Designing a minibinder against a Cupin type-2 domain-containing protein

Target sequence: MIGMRIAGGLLAVATLTAATACSTSDQTTHAKGTTAATASPAAMASSRPTETLKPLLQQALPNVKGKTFTSAIVDFPPNASALPHRHGKAFVYAYVLEGTVRSKLDDKPVTTYHQGENWVEQPGAHHVLTENVSSTKPAKLLVVFVSNTGDKLKVDDPKS

Starting binder: QNPDEVEIDLNEDGDEELSKAAMQALGGKKRITFRVGDIRLTFEKVEDENGEPRVVLRLRKLQ

All structures and outcomes here come from comparing computed models of the complex, and none has been measured.

Trial 1. Binder Q24, in the helix, rests on target L97 and hydrogen-bonds to its backbone, while its own backbone bonds to target Y95. Should Q24G be expected to bind worse than the starting design? Prediction: Yes, worse. The variant cannot be placed reliably on the target. Glycine probably gives up the side-chain contacts and loosens the helix.

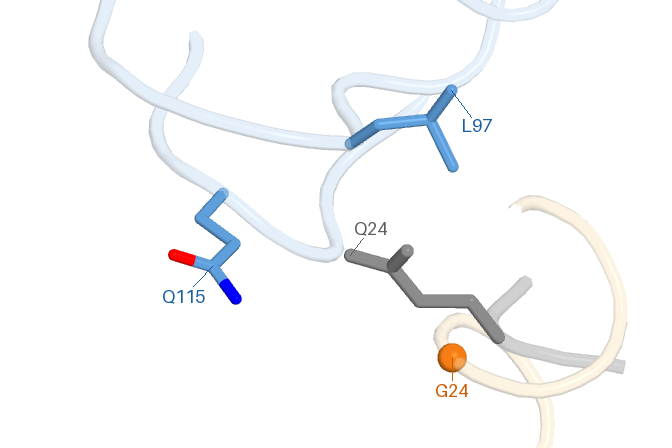
Q24G near target L97 and Q115, with the old side chain gray, the new one orange and target residues blue. Here and below, any dashes link polar atoms that lie close in one sampled model; the discussion ignores those that don't recur across predictions.

Trial 2. Binder V6, on the first strand, lies against target P62 and N63. True or false: V6T and the starting design are predicted to bind about equally? Prediction: True. Threonine keeps the P62 contact and hydrogen-bonds to N63, while binder D15 stops packing against target L57. A polar group of similar shape seems an even trade, and the start remains the current lead.

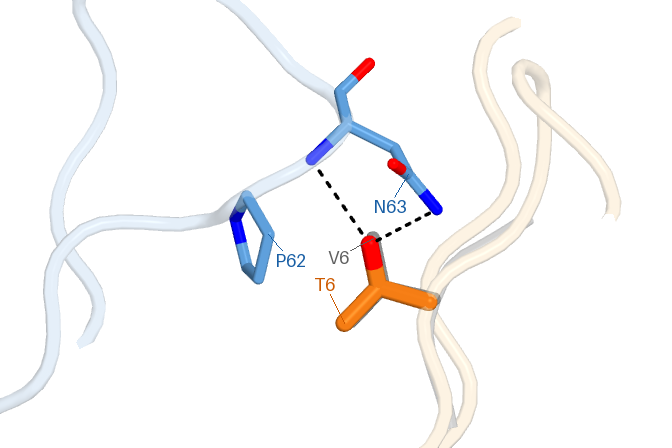
V6T beside target P62 and N63.

Trial 3. Binder E17, in the helix, touches target K54 and L56 and forms a salt bridge with K54. Would E17L give a better predicted binder? Prediction: No, a worse one. No dependable bound arrangement emerges. Leucine cannot pair with the lysine's charge, which is the likely cost.

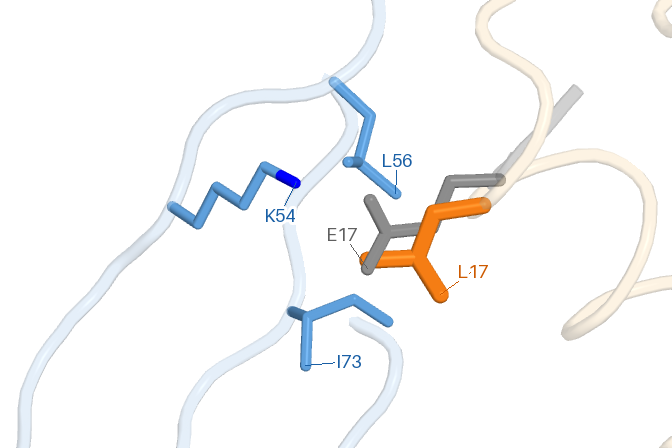
E17L with target K54, L56 and I73.

Trial 4. Binder K61, on the fourth strand, only grazes target V64. Is predicted binding up, down or flat after K61I? Prediction: Down. The binder's placement becomes uncertain, which so slight an original contact does not explain.

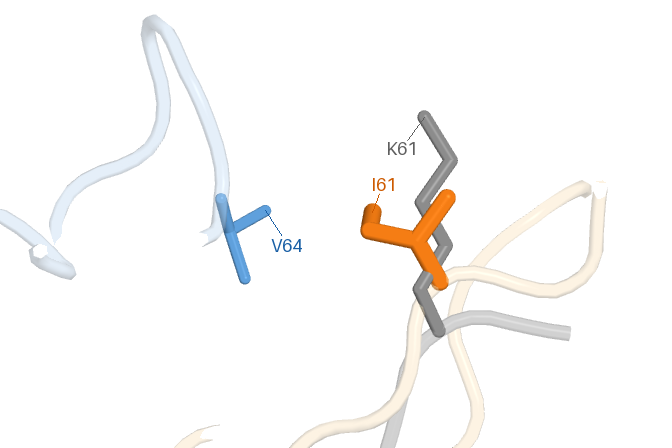
K61I next to target V64.

Trial 5. Binder L57, also on the fourth strand, sits against target F69. Can L57K out-bind the current lead in the model? Prediction: No, it falls short. The model finds no convincing complex, probably because a charged side chain is a poor replacement for leucine in a hydrophobic contact.

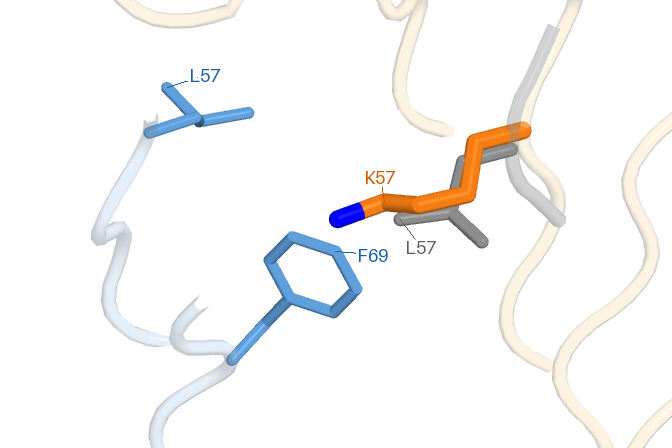
Binder L57K laid onto the earlier design's pose, with target L57 and F69.

Trial 6. Binder L59, further along that strand, contacts target L61. Would L59V be a stronger or a weaker predicted binder? Prediction: Far stronger, it seems. Valine keeps L61, adds contact with target N63 and bonds to N63 through its backbone, while binder L41 leaves target F69. The shorter, strand-favoring side chain may let the strand settle closer to this target loop. L59V becomes the current lead.

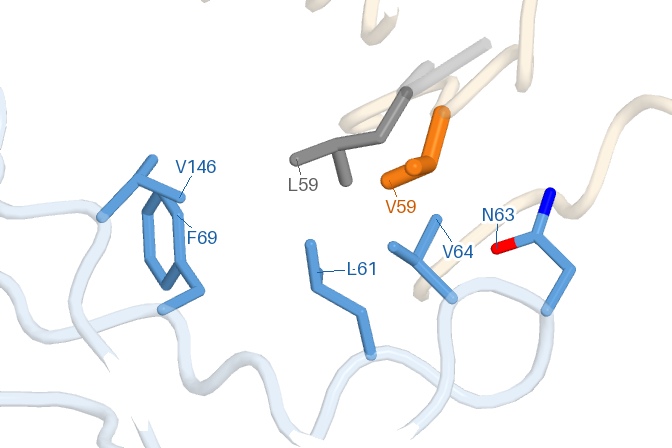
L59V among target L61, N63, V64, F69 and V146.

Trial 7. Binder V6 still lies against target P62 and N63. Should V6Y be expected to bind worse than the current lead? Prediction: No, about the same. Tyrosine keeps both contacts and hydrogen-bonds to target Q59, while binder E17 loses its packing with target K54. The site seems to have room for a ring without rewarding it, and valine stays.

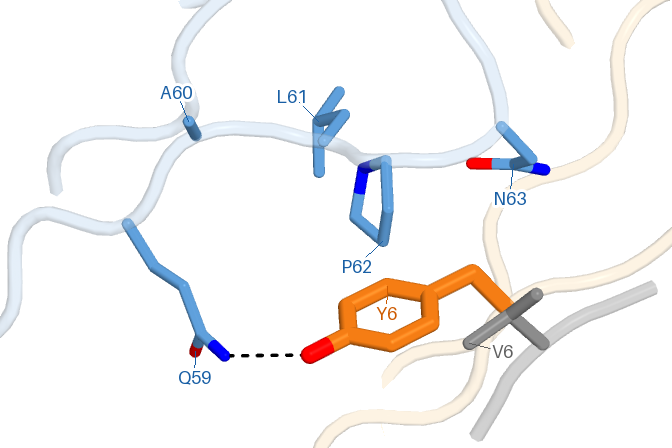
V6Y alongside target Q59 through N63.

Trial 8. Binder D15, in the loop before the helix, touches target L56 and hydrogen-bonds to the backbone of target L57. True or false: D15K and the current lead are predicted to bind about equally? Prediction: False; the variant binds better. Lysine lies against target L57. Binder L18 and F34 reach target F69 and V144, respectively, and the backbone of binder A25 bonds to target Y95, while binder E17 and A21 lose some packing. Removing a short, acidic side chain from beside the leucines may let the binder seat better. D15K joins L59V in the current lead.

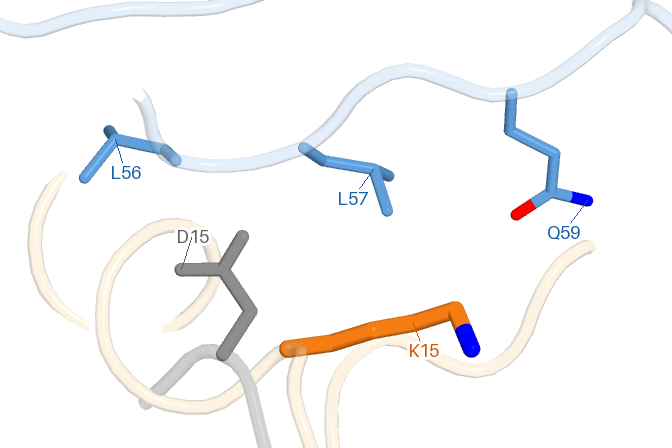
D15K with target L56, L57 and Q59.

Trial 9. Binder K15 now rests on target L57. Would K15Y give a better predicted binder? Prediction: No, a worse one. Tyrosine touches the same leucine and binder E17 regains packing with target K54, but binder L18 loses target F69. The bulky ring may shift the neighboring helix.

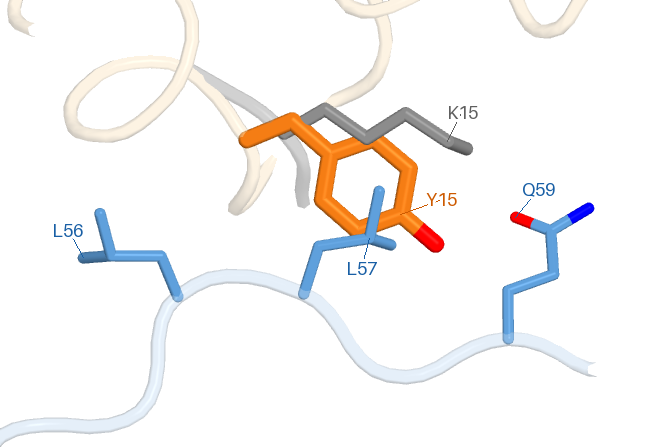
K15Y with target L56, L57 and Q59.

Trial 10. Binder E5, on the first strand, just brushes target N63. Is predicted binding up, down or flat after E5Q? Prediction: Flat. Glutamine is equally peripheral, and contact shifts elsewhere bring no net change. The charge here appears to matter little, and the mutation is not kept.

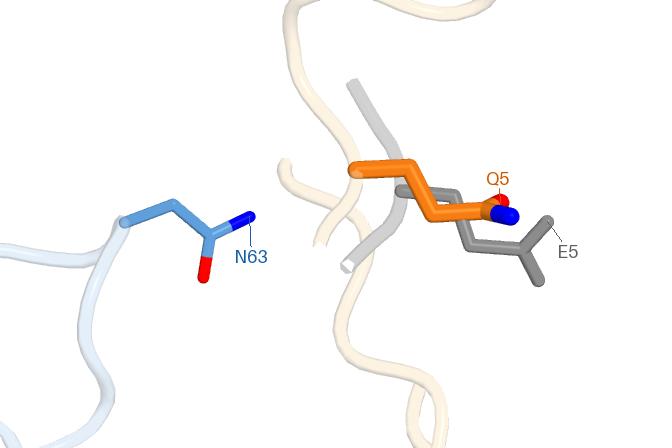
E5Q beside target N63.

Trial 11. Binder L18, in the helix, nestles among target L56, L57, F69 and S71. Can L18W out-bind the current lead in the model? Prediction: No, it falls short. Tryptophan keeps all but F69. Despite some new packing elsewhere, binder F34 loses target V144, and binder D4 loses a backbone hydrogen bond to target N63. The large ring probably fits this site less well than leucine.

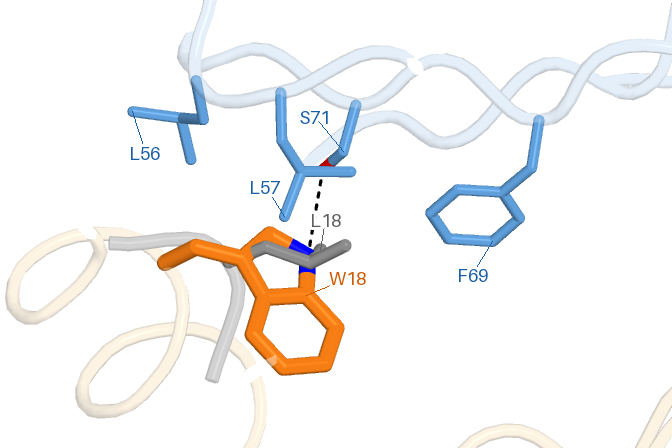
L18W with target L56, L57, F69 and S71, the old binder laid onto the new pose.

Trial 12. Binder L57 still contacts target F69. Would L57R be a stronger or a weaker predicted binder? Prediction: Far weaker, it seems. As with lysine, no reliable placement is found. Together, these results suggest that this contact needs a nonpolar partner and tolerates positive charge poorly.

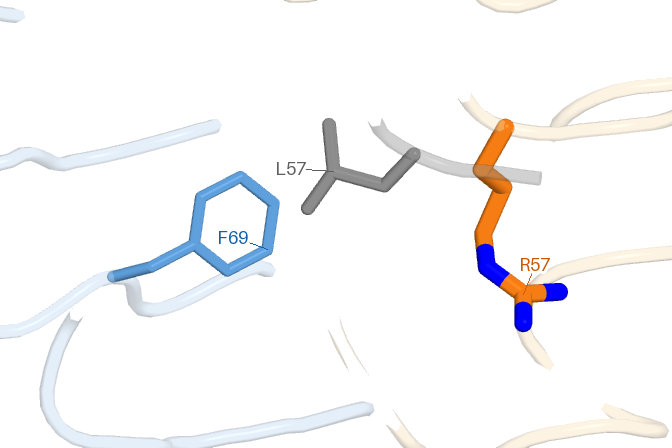
Binder L57R next to target F69.

Trial 13. Binder L10, in a loop, makes only glancing contact with target L57. Should L10I be expected to bind worse than the current lead? Prediction: Yes, worse. Isoleucine's contact is just as faint. Binder I39 gains target L61, but binder L18 loses target F69 and S71. The effect may be indirect, with branching near the backbone altering how the loop positions the helix.

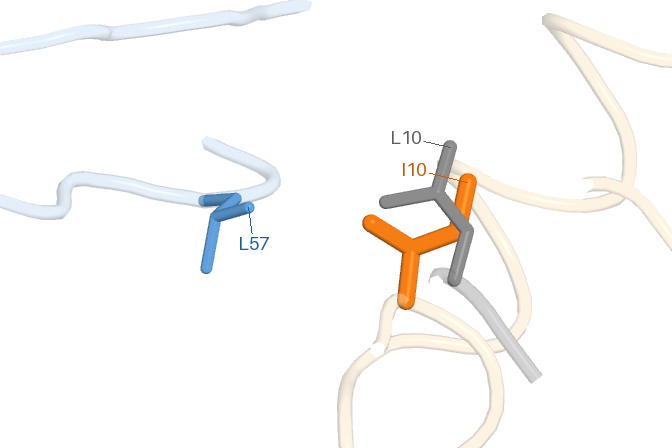
L10I near target L57.

Trial 14. Binder A25, in the helix, sits against target Y95 and bonds to it through its backbone. True or false: A25W and the current lead are predicted to bind about equally? Prediction: False; the variant binds far worse. The modelled complex is too uncertain to read. Tryptophan is probably too large where the helix approaches the target's sheet so closely.

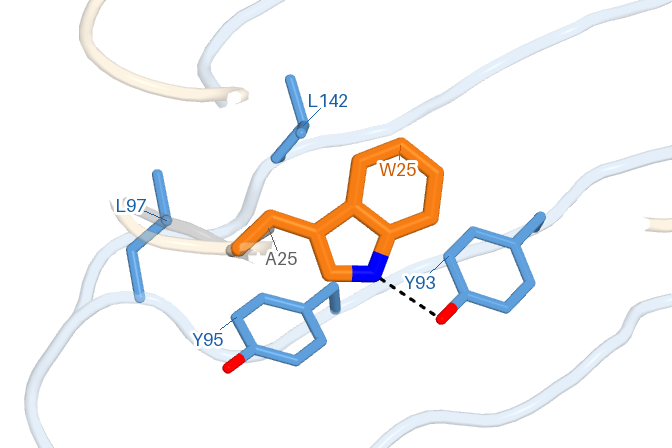
A25W with target Y93, Y95, L97 and L142.

Trial 15. Binder L18 contacts target L56, L57, F69 and S71. Would L18F give a better predicted binder? Prediction: No, a much worse one. Phenylalanine trades target L57 for L142, and binder E17 gains packing with target K54. Both aromatic substitutions suggest that leucine's shape matters, though the contacts do not explain the size of this drop.

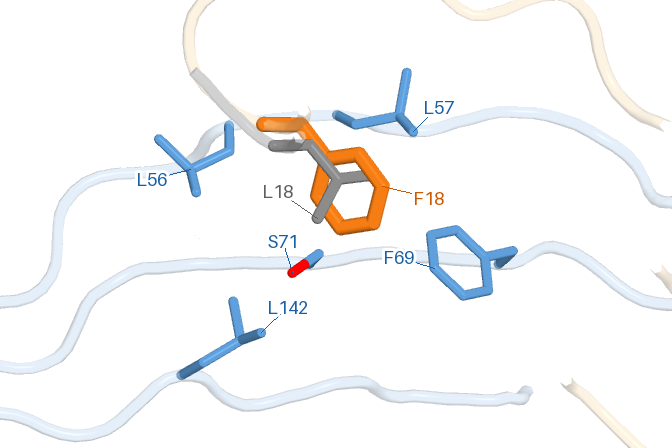
L18F among target L56, L57, F69, S71 and L142.

Trial 16. Binder A25 has its packing and backbone hydrogen bond with target Y95. Is predicted binding up, down or flat after A25F? Prediction: Down. Phenylalanine reaches target Y93, Y95 and L142, but the hydrogen bond disappears. Binder E17 and F43 gain packing, while binder L18 loses target F69 and binder A21 loses target L142. The ring may prop the helix away from its preferred position.

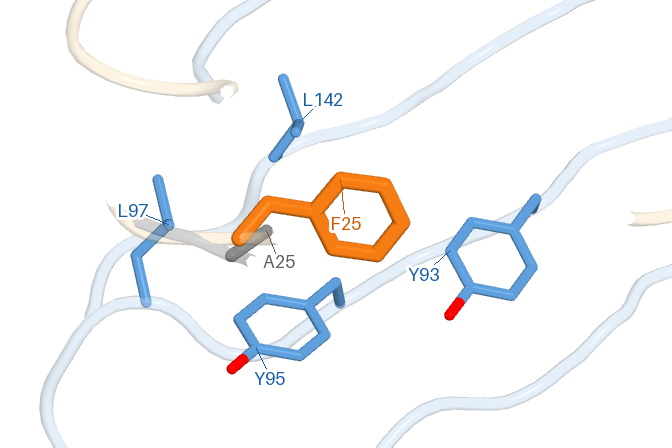
A25F with target Y93, Y95, L97 and L142.

Trial 17. Binder K15 lies against target L57. Can K15P out-bind the current lead in the model? Prediction: No, it ties. Proline touches target L56 instead, and among other shifts, the backbone bond to target Y95 moves from binder A25 to Q24. Positive charge therefore seems unnecessary at position 15. The current lead keeps its lysine.

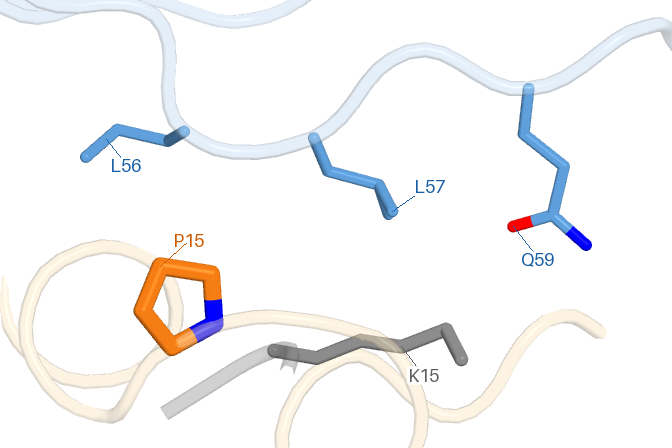
K15P with target L56, L57 and Q59.

Trial 18. Binder I39, on the third strand, touches target V64. Would I39V be a stronger or a weaker predicted binder? Prediction: Stronger, it seems. Valine contacts both target L61 and V64, and binder I32 reaches target Y95, although binder E17 loses target L56 and binder A21 loses target L142. As at binder position 59, a smaller side chain may allow a closer fit to the target loop. I39V is kept.

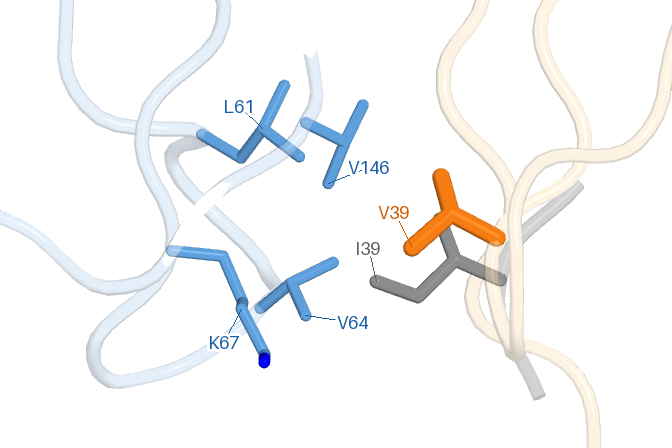
I39V among target L61, V64, K67 and V146.

The best design of the series carries D15K/I39V/L59V and is predicted to bind far better than the start.

Final binder: QNPDEVEIDLNEDGKEELSKAAMQALGGKKRITFRVGDVRLTFEKVEDENGEPRVVLRVRKLQ

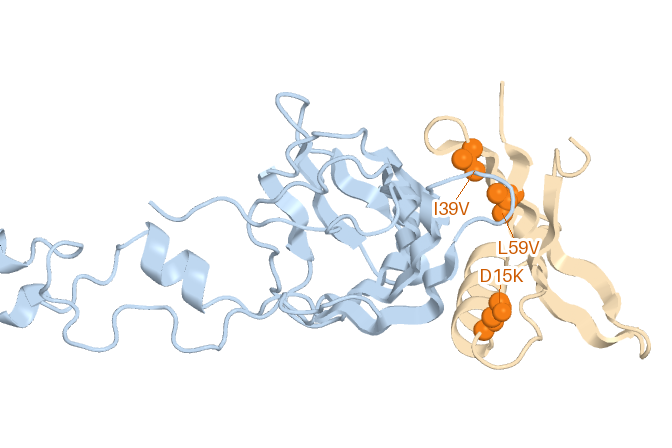
The final complex, with the target pale blue, the binder pale orange and side chains that differ from the start as orange spheres.

For this target, the predictions favor closely fitted hydrophobic side chains across its strands. Binder L18 covers target L56, L57 and F69, binder L57 also meets F69, and a small alanine at binder position 25 fits against target Y95. Binder I32, F34, V36, L41 and F43 extend this nonpolar surface, though no trial varies them. Against the target loop from L61 to V64, compact valines are favored at binder positions 39 and 59.

The predictions also favor keeping binder E17 for its salt bridge with target K54, binder Q24 beside target L97, and binder K61 beside target V64. Lysine or proline serves at binder position 15, while positions 5 and 6 tolerate the substitutions tried. The binder changes to avoid are aromatic rings at 18 and 25, tyrosine at 15, positive charge at 57, glycine at 24, leucine at 17, and isoleucine at 10 or 61.